A Minibinder Against an SCP2 Sterol-Binding Domain

The surface we are covering runs from a target helix, across a short strand and onto a loop, with greasy side chains in the middle and charges at the edges. It belongs to an SCP2 sterol-binding domain-containing protein from an unclassified member of the Caldilineaceae.

Here is the target: MKSTTVHPVVLRLQATFQRLQEETKAMQAFGASGLVVRVRLEGHDQEILVDGRLQEVFWDPRPGRADLELHLPADLLHRILMEEASFRKSFMNGDIRSQGNVFRAMPFADLLQAARSIYQDLDARAP

And here is our starting binder, 70 residues long: SFGEVLTEEEMEPLTLLRQSYENLRRGVFTREELREIRERAEKIDRELGHFPRIRIAARKVRALLREIEQ

The two are predicted to dock like this:
Amino acid sequence: MKSTTVHPVVLRLQATFQRLQEETKAMQAFGASGLVVRVRLEGHDQEILVDGRLQEVFWDPRPGRADLELHLPADLLHRILMEEASFRKSFMNGDIRSQGNVFRAMPFADLLQAARSIYQDLDARAP
Amino acid sequence: SFGEVLTEEEMEPLTLLRQSYENLRRGVFTREELREIRERAEKIDRELGHFPRIRIAARKVRALLREIEQ
């Protein structure tokens, strides 16, 4: 189910991950970790579930356990993908709040790193 | 912020330990997840425990893990 309030960053990410899966092996590499990450965008009903076990991304709220949940503003996620902010530094300074095993954040950071060039190539507007 | 000075070597491990402590307090974890967290906290303590803040933070994580596993 898609919300009528889908944030522009989420729409751009959908296109990004479609290309990432078609053109790279980054999701496959992420899948080797077996990690399931839920991303919650502050102030929005948007949840993104990046399921490494299935090597799929789900764009609507889904029940079930994630190994790591990340809470951050949509604008921060955009800036990270545009290389205007660092995922690692944002995590360290508390701009990204988490639940779960923080020691398992690195495979997700690597996935975001792989996504950045594709995200930057796409023509989309940030909120 | 002003007032606390950390070396670059301390910064990330200490932050991860502190975040791990808070997440352990707030969440429910499988036995495998708890084992992984314990192993990582022990490794950090062995390698960087000469930094007092890291030793304290690692001890807090390990103590909480023992409480949870009891």

The binder's first helix lies along target F91, M92 and S98, and its second meets N101, F103 and R104. Every structure and outcome here is computed, and none is measured in an experiment. Each round edits the working design, the best so far, and is judged against it.

We begin with Q19E. Binder Q19, in the first helix, rests on target F91 and hydrogen-bonds to its backbone. The prediction is a large loss of affinity. No reliable bound arrangement emerges, probably because a charge sits poorly beside an aromatic ring.

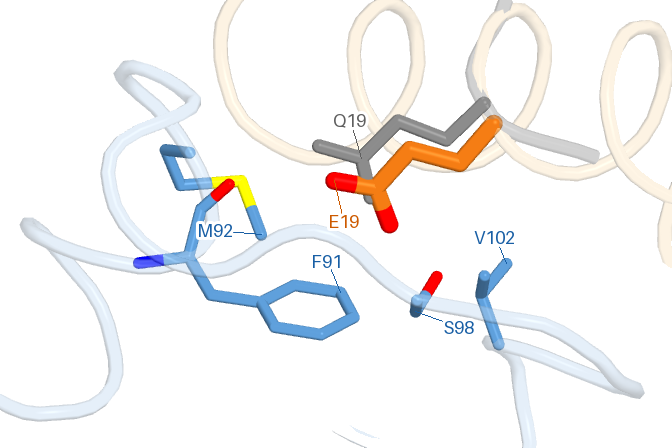
Q19E laid onto the earlier pose near target F91, M92, S98 and V102, with the old side chain gray, the new one orange and the target blue. In every panel, a dashed line is a polar contact in that particular model; only those that persist from model to model count as bonds in the text.

Next is T15V+F29I. Binder T15 leans on target M92, and F29, in the loop between the helices, covers G100. Predicted association is strongly disfavored. The binder's placement becomes uncertain, and either edit could be responsible.

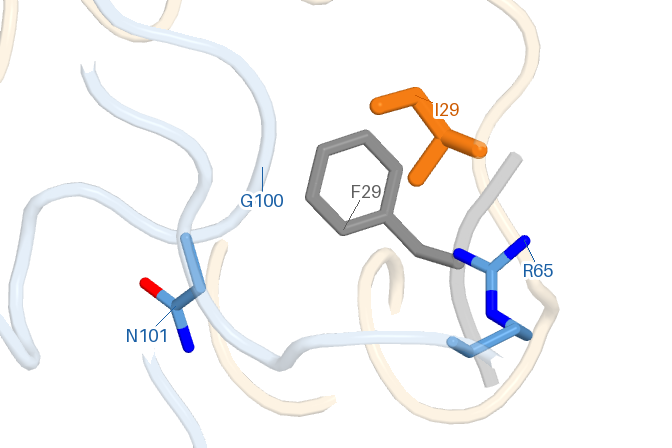
F29I with target R65, G100 and N101.

Now F29E changes that ring over target G100 by itself. Modelled binding worsens sharply, with no convincing pose. Glycine leaves the backbone exposed, and a flat ring likely covers it better than a carboxylate can.

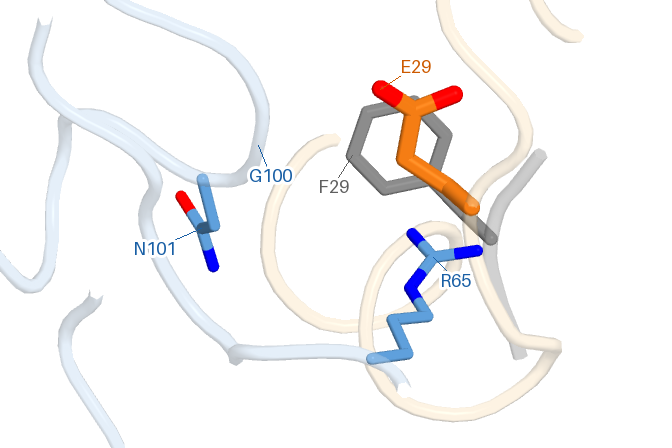
F29E beside target R65, G100 and N101.

Then comes N23H+I37Q. Binder N23 hydrogen-bonds to target S98 and the G100 backbone while touching Q99; I37, in the second helix, lies against N101. This form is predicted to grip far less tightly. It finds no clear seat, perhaps because histidine cannot reproduce asparagine's bonds, though I37Q may also matter.

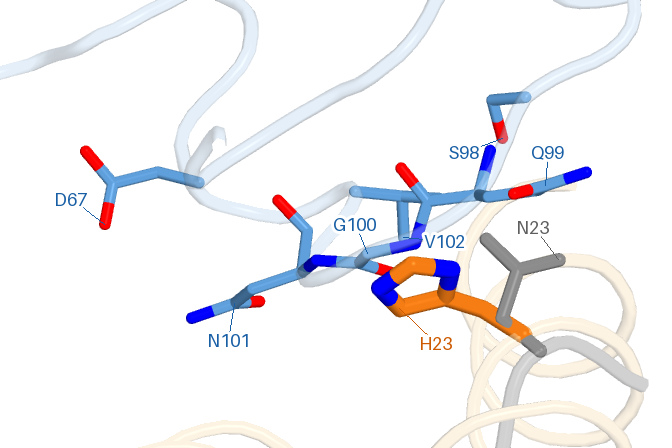
N23H laid onto the earlier pose near target S98, Q99 and G100.

Q19L+N23Q alters both the contact with target F91 and the bonds to S98 and G100. The calculation gives a large drop in affinity and no dependable pose. Glutamine may overreach those bonds, or branched leucine may fit badly.

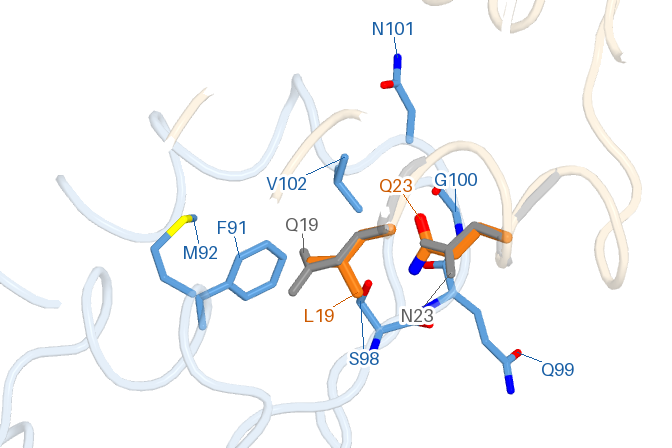
Q19L+N23Q laid onto the earlier pose near target F91, S98 and G100.

With T15Q+I37T, we change the residues touching target M92 and N101. Computed association falls far behind the working design. The complex is poorly defined; a longer side chain at 15 or a smaller one at 37 could spoil the packing.

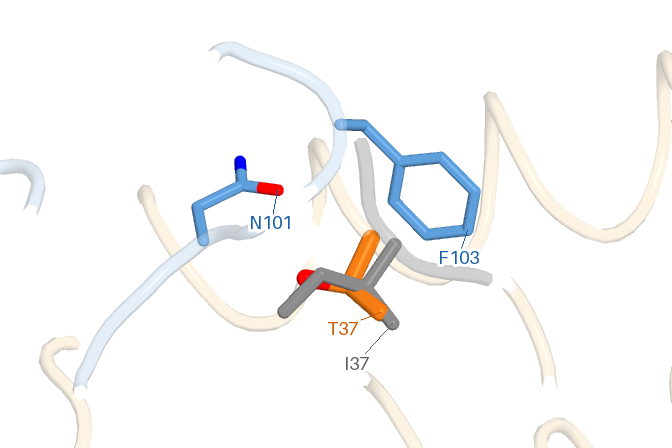
I37T with target N101 and F103.

E12K reverses the charge of a first-helix glutamate that forms a salt bridge with target R88 and touches M92. Predicted binding gets much worse. We have no trustworthy pose, but lysine facing arginine would turn attraction into repulsion.

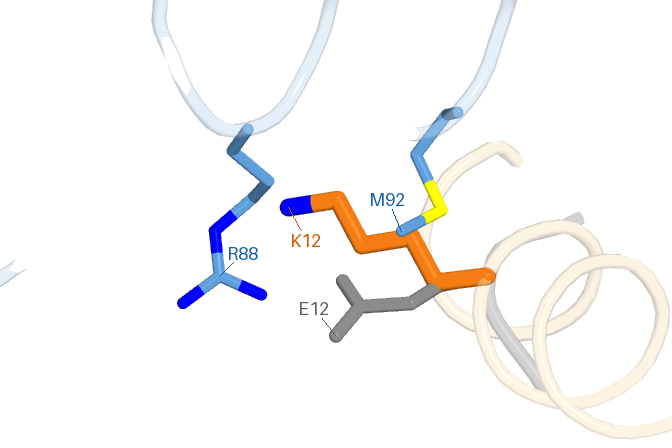
E12K laid onto the earlier pose near target R88 and M92.

On to S20V+E33I. Binder S20 only grazes target V102 and F103, while E33, in the second helix, pairs with R65 and sits near the like-charged D67. The modelled grip is far weaker, and the docking uncertain. Losing an acid in polar surroundings may hurt, as may crowding from valine.

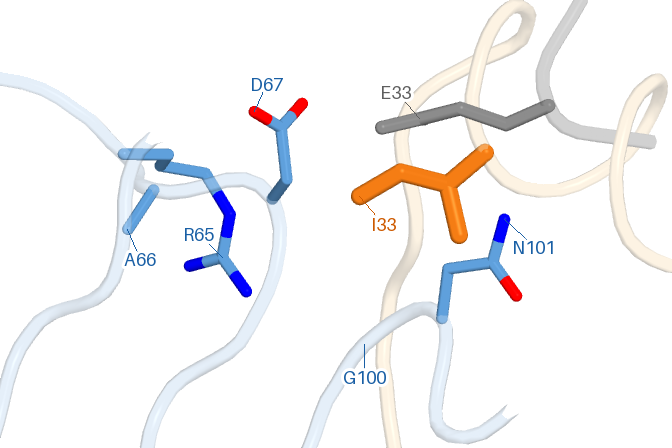
E33I with target R65, D67 and N101.

T15D puts an acid where threonine meets target M92. We get a large predicted loss of affinity. The binder settles nowhere convincingly, plausibly because methionine offers nothing to compensate a charge.

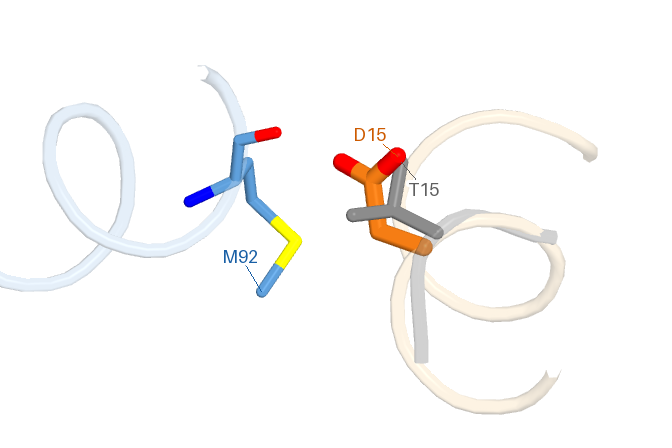
T15D laid onto the earlier pose near target M92.

Now take Q19M+V28T. Binder Q19 has its contacts with target F91, and V28, in the loop, hydrogen-bonds through its backbone to R65. Predicted association is favored over the working design, so both edits carry forward. M19 gives up the hydrogen bond but lies against both F91 and V102, while T28 only brushes R65. A flexible, nonpolar chain seems suited to that greasy spot, although the two edits are never separated.

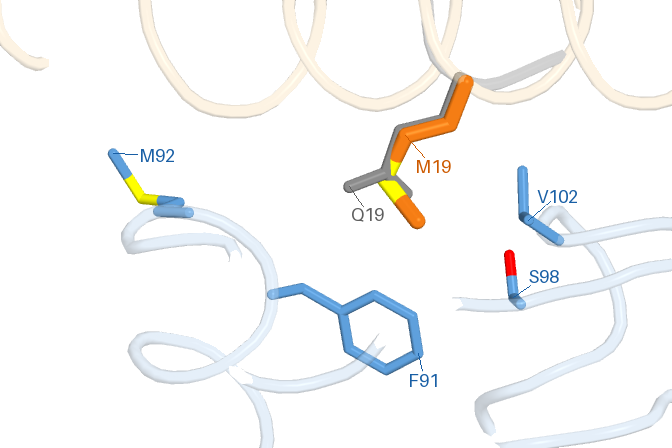
Q19M with target F91, M92, S98 and V102.

F29A trims the ring over target G100 to a methyl group. Computed binding deteriorates greatly, leaving no credible pose. Together with the glutamate result, this suggests that the position needs a broad nonpolar face.

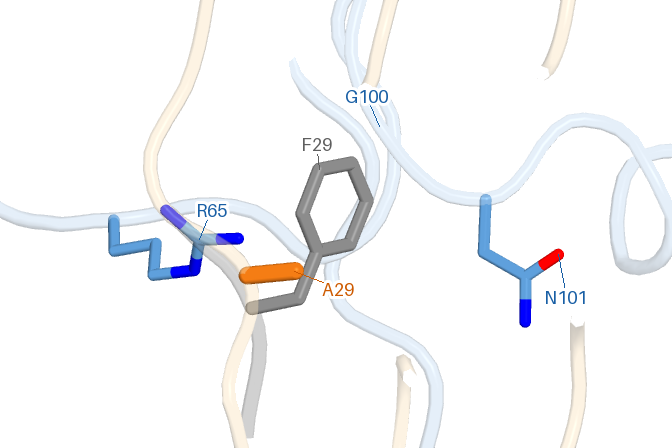
F29A with target R65, G100 and N101.

E33G removes the side chain that, in the starting design, pairs with target R65 near D67. This binder is expected to hold on far less tightly. Its position is unresolved; glycine offers no polar group and may also loosen the helix.

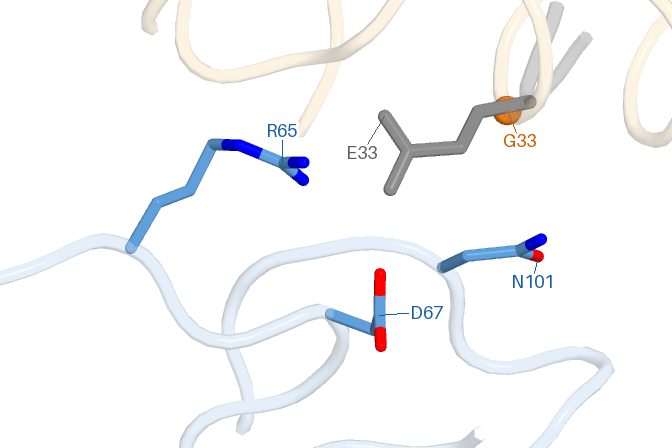
E33G with target R65, D67 and N101.

Next is M19S+T30Y. Binder M19 touches target F91 and V102, and T30, in the loop, skims R65. Predicted affinity falls steeply, with no firm pose. Serine is probably too short to reach the greasy pair, but the bulky tyrosine could contribute.

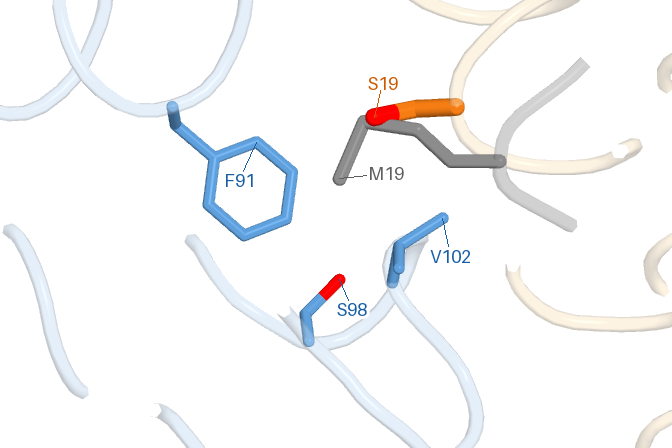
M19S with target F91, S98 and V102.

E33D shortens the acid near target R65 and D67 by one carbon. Modelled association is favored, and the edit joins the working design. D33 has no bridge to R65 and remains near D67, but it now forms a salt bridge with R104 and both touches and hydrogen-bonds to N101. Binder I37 also gains contact with F103. The shorter acid appears to draw the second helix snugly against this loop.

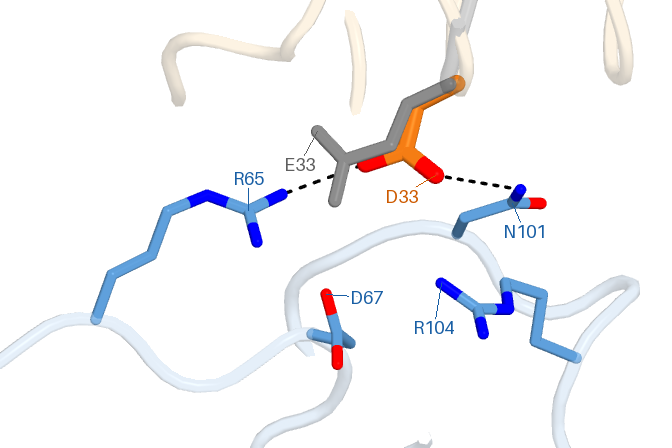
E33D with target R65, D67, N101 and R104.

I44K replaces a second-helix isoleucine that rests on target F103. Predicted binding worsens greatly. K44 keeps no consistent contact with the target, so the likely cost is lost nonpolar cover for the ring.

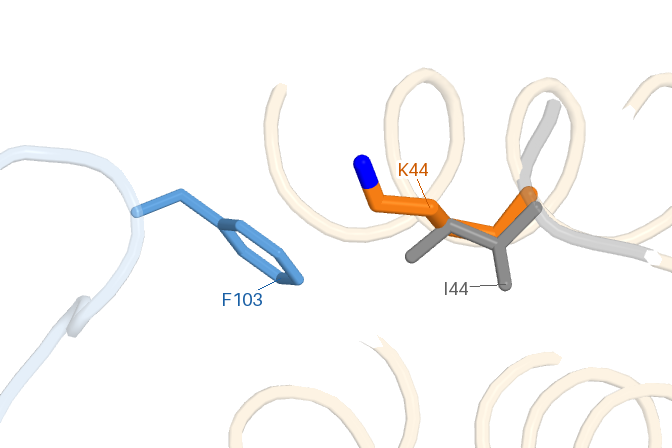
I44K with target F103.

Then we have E12L+L16M. Binder E12 bridges to target R88 and touches M92, and L16 nestles among M92, V102 and F103. This form is predicted to grip less tightly, a plain loss. L12 touches R88 and M92 without a salt bridge, and M16 keeps V102 and F103 but lets go of M92. Either missing interaction could explain it.

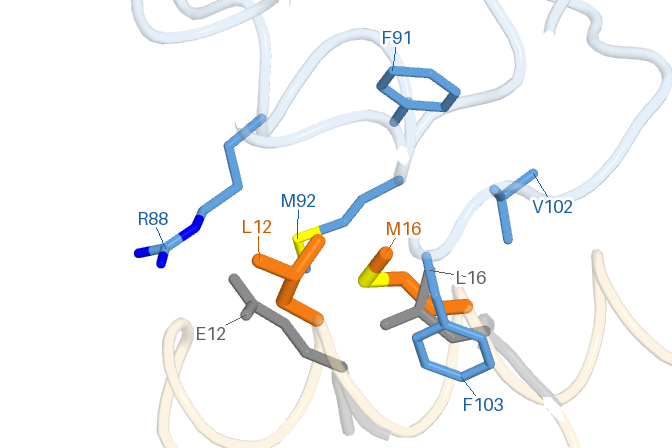
E12L+L16M with target R88, M92, V102 and F103.

L16W enlarges that same leucine among target M92, V102 and F103. The forecast is a large loss of affinity, with no believable pose. Tryptophan is probably too big for a space that leucine fits closely.

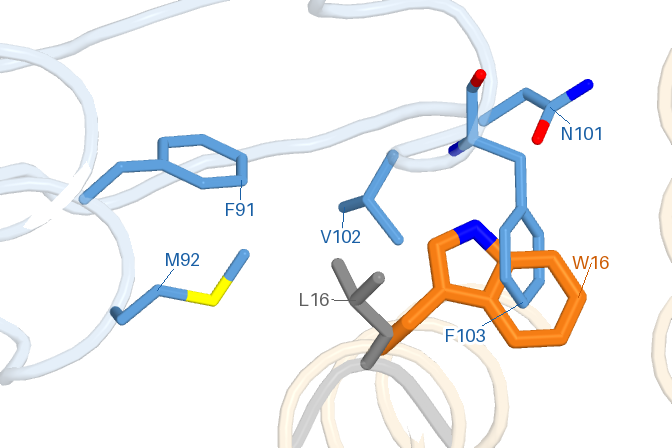
L16W laid onto the earlier pose near target M92, V102 and F103.

The best design overall carries Q19M+V28T+E33D. It is predicted to bind far better than the start, and its modelled interface is well defined.

Its sequence is: SFGEVLTEEEMEPLTLLRMSYENLRRGTFTREDLREIRERAEKIDRELGHFPRIRIAARKVRALLREIEQ

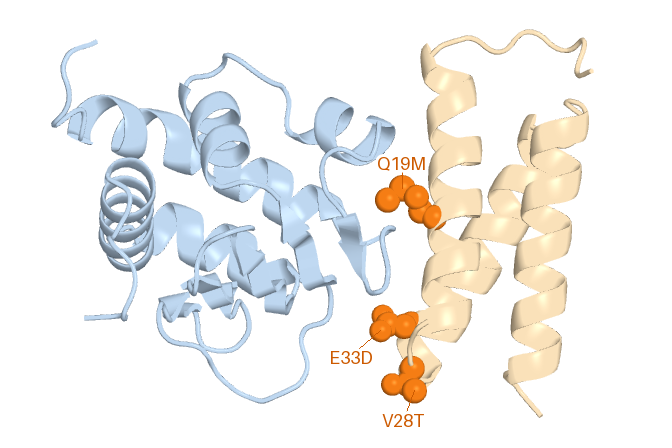
The final complex, with the target pale blue, the binder pale orange and the side chains that differ from the start as orange spheres.

So what does this target want? The predictions favor nonpolar cover for its F91, M92, V102 and F103: leucine at binder position 16, methionine at 19 (tested alongside T28), and isoleucine at 37 and 44, with a small, uncharged threonine at 15. They favor keeping the ring of binder F29 over target G100.

Around that core, they favor an acid at binder 12 for target R88 and a short acid at 33 for N101 and R104. Binder N23 and R26 hold target S98 in the model, E36 bonds to N101 and R40 lies on F103, though N23 is changed only in paired edits and the other three are untested. The predictions argue against charges at 15, 19, 29 or 44, a positive charge at 12, a bulky ring at 16, and stripping the side chain from 29 or 33.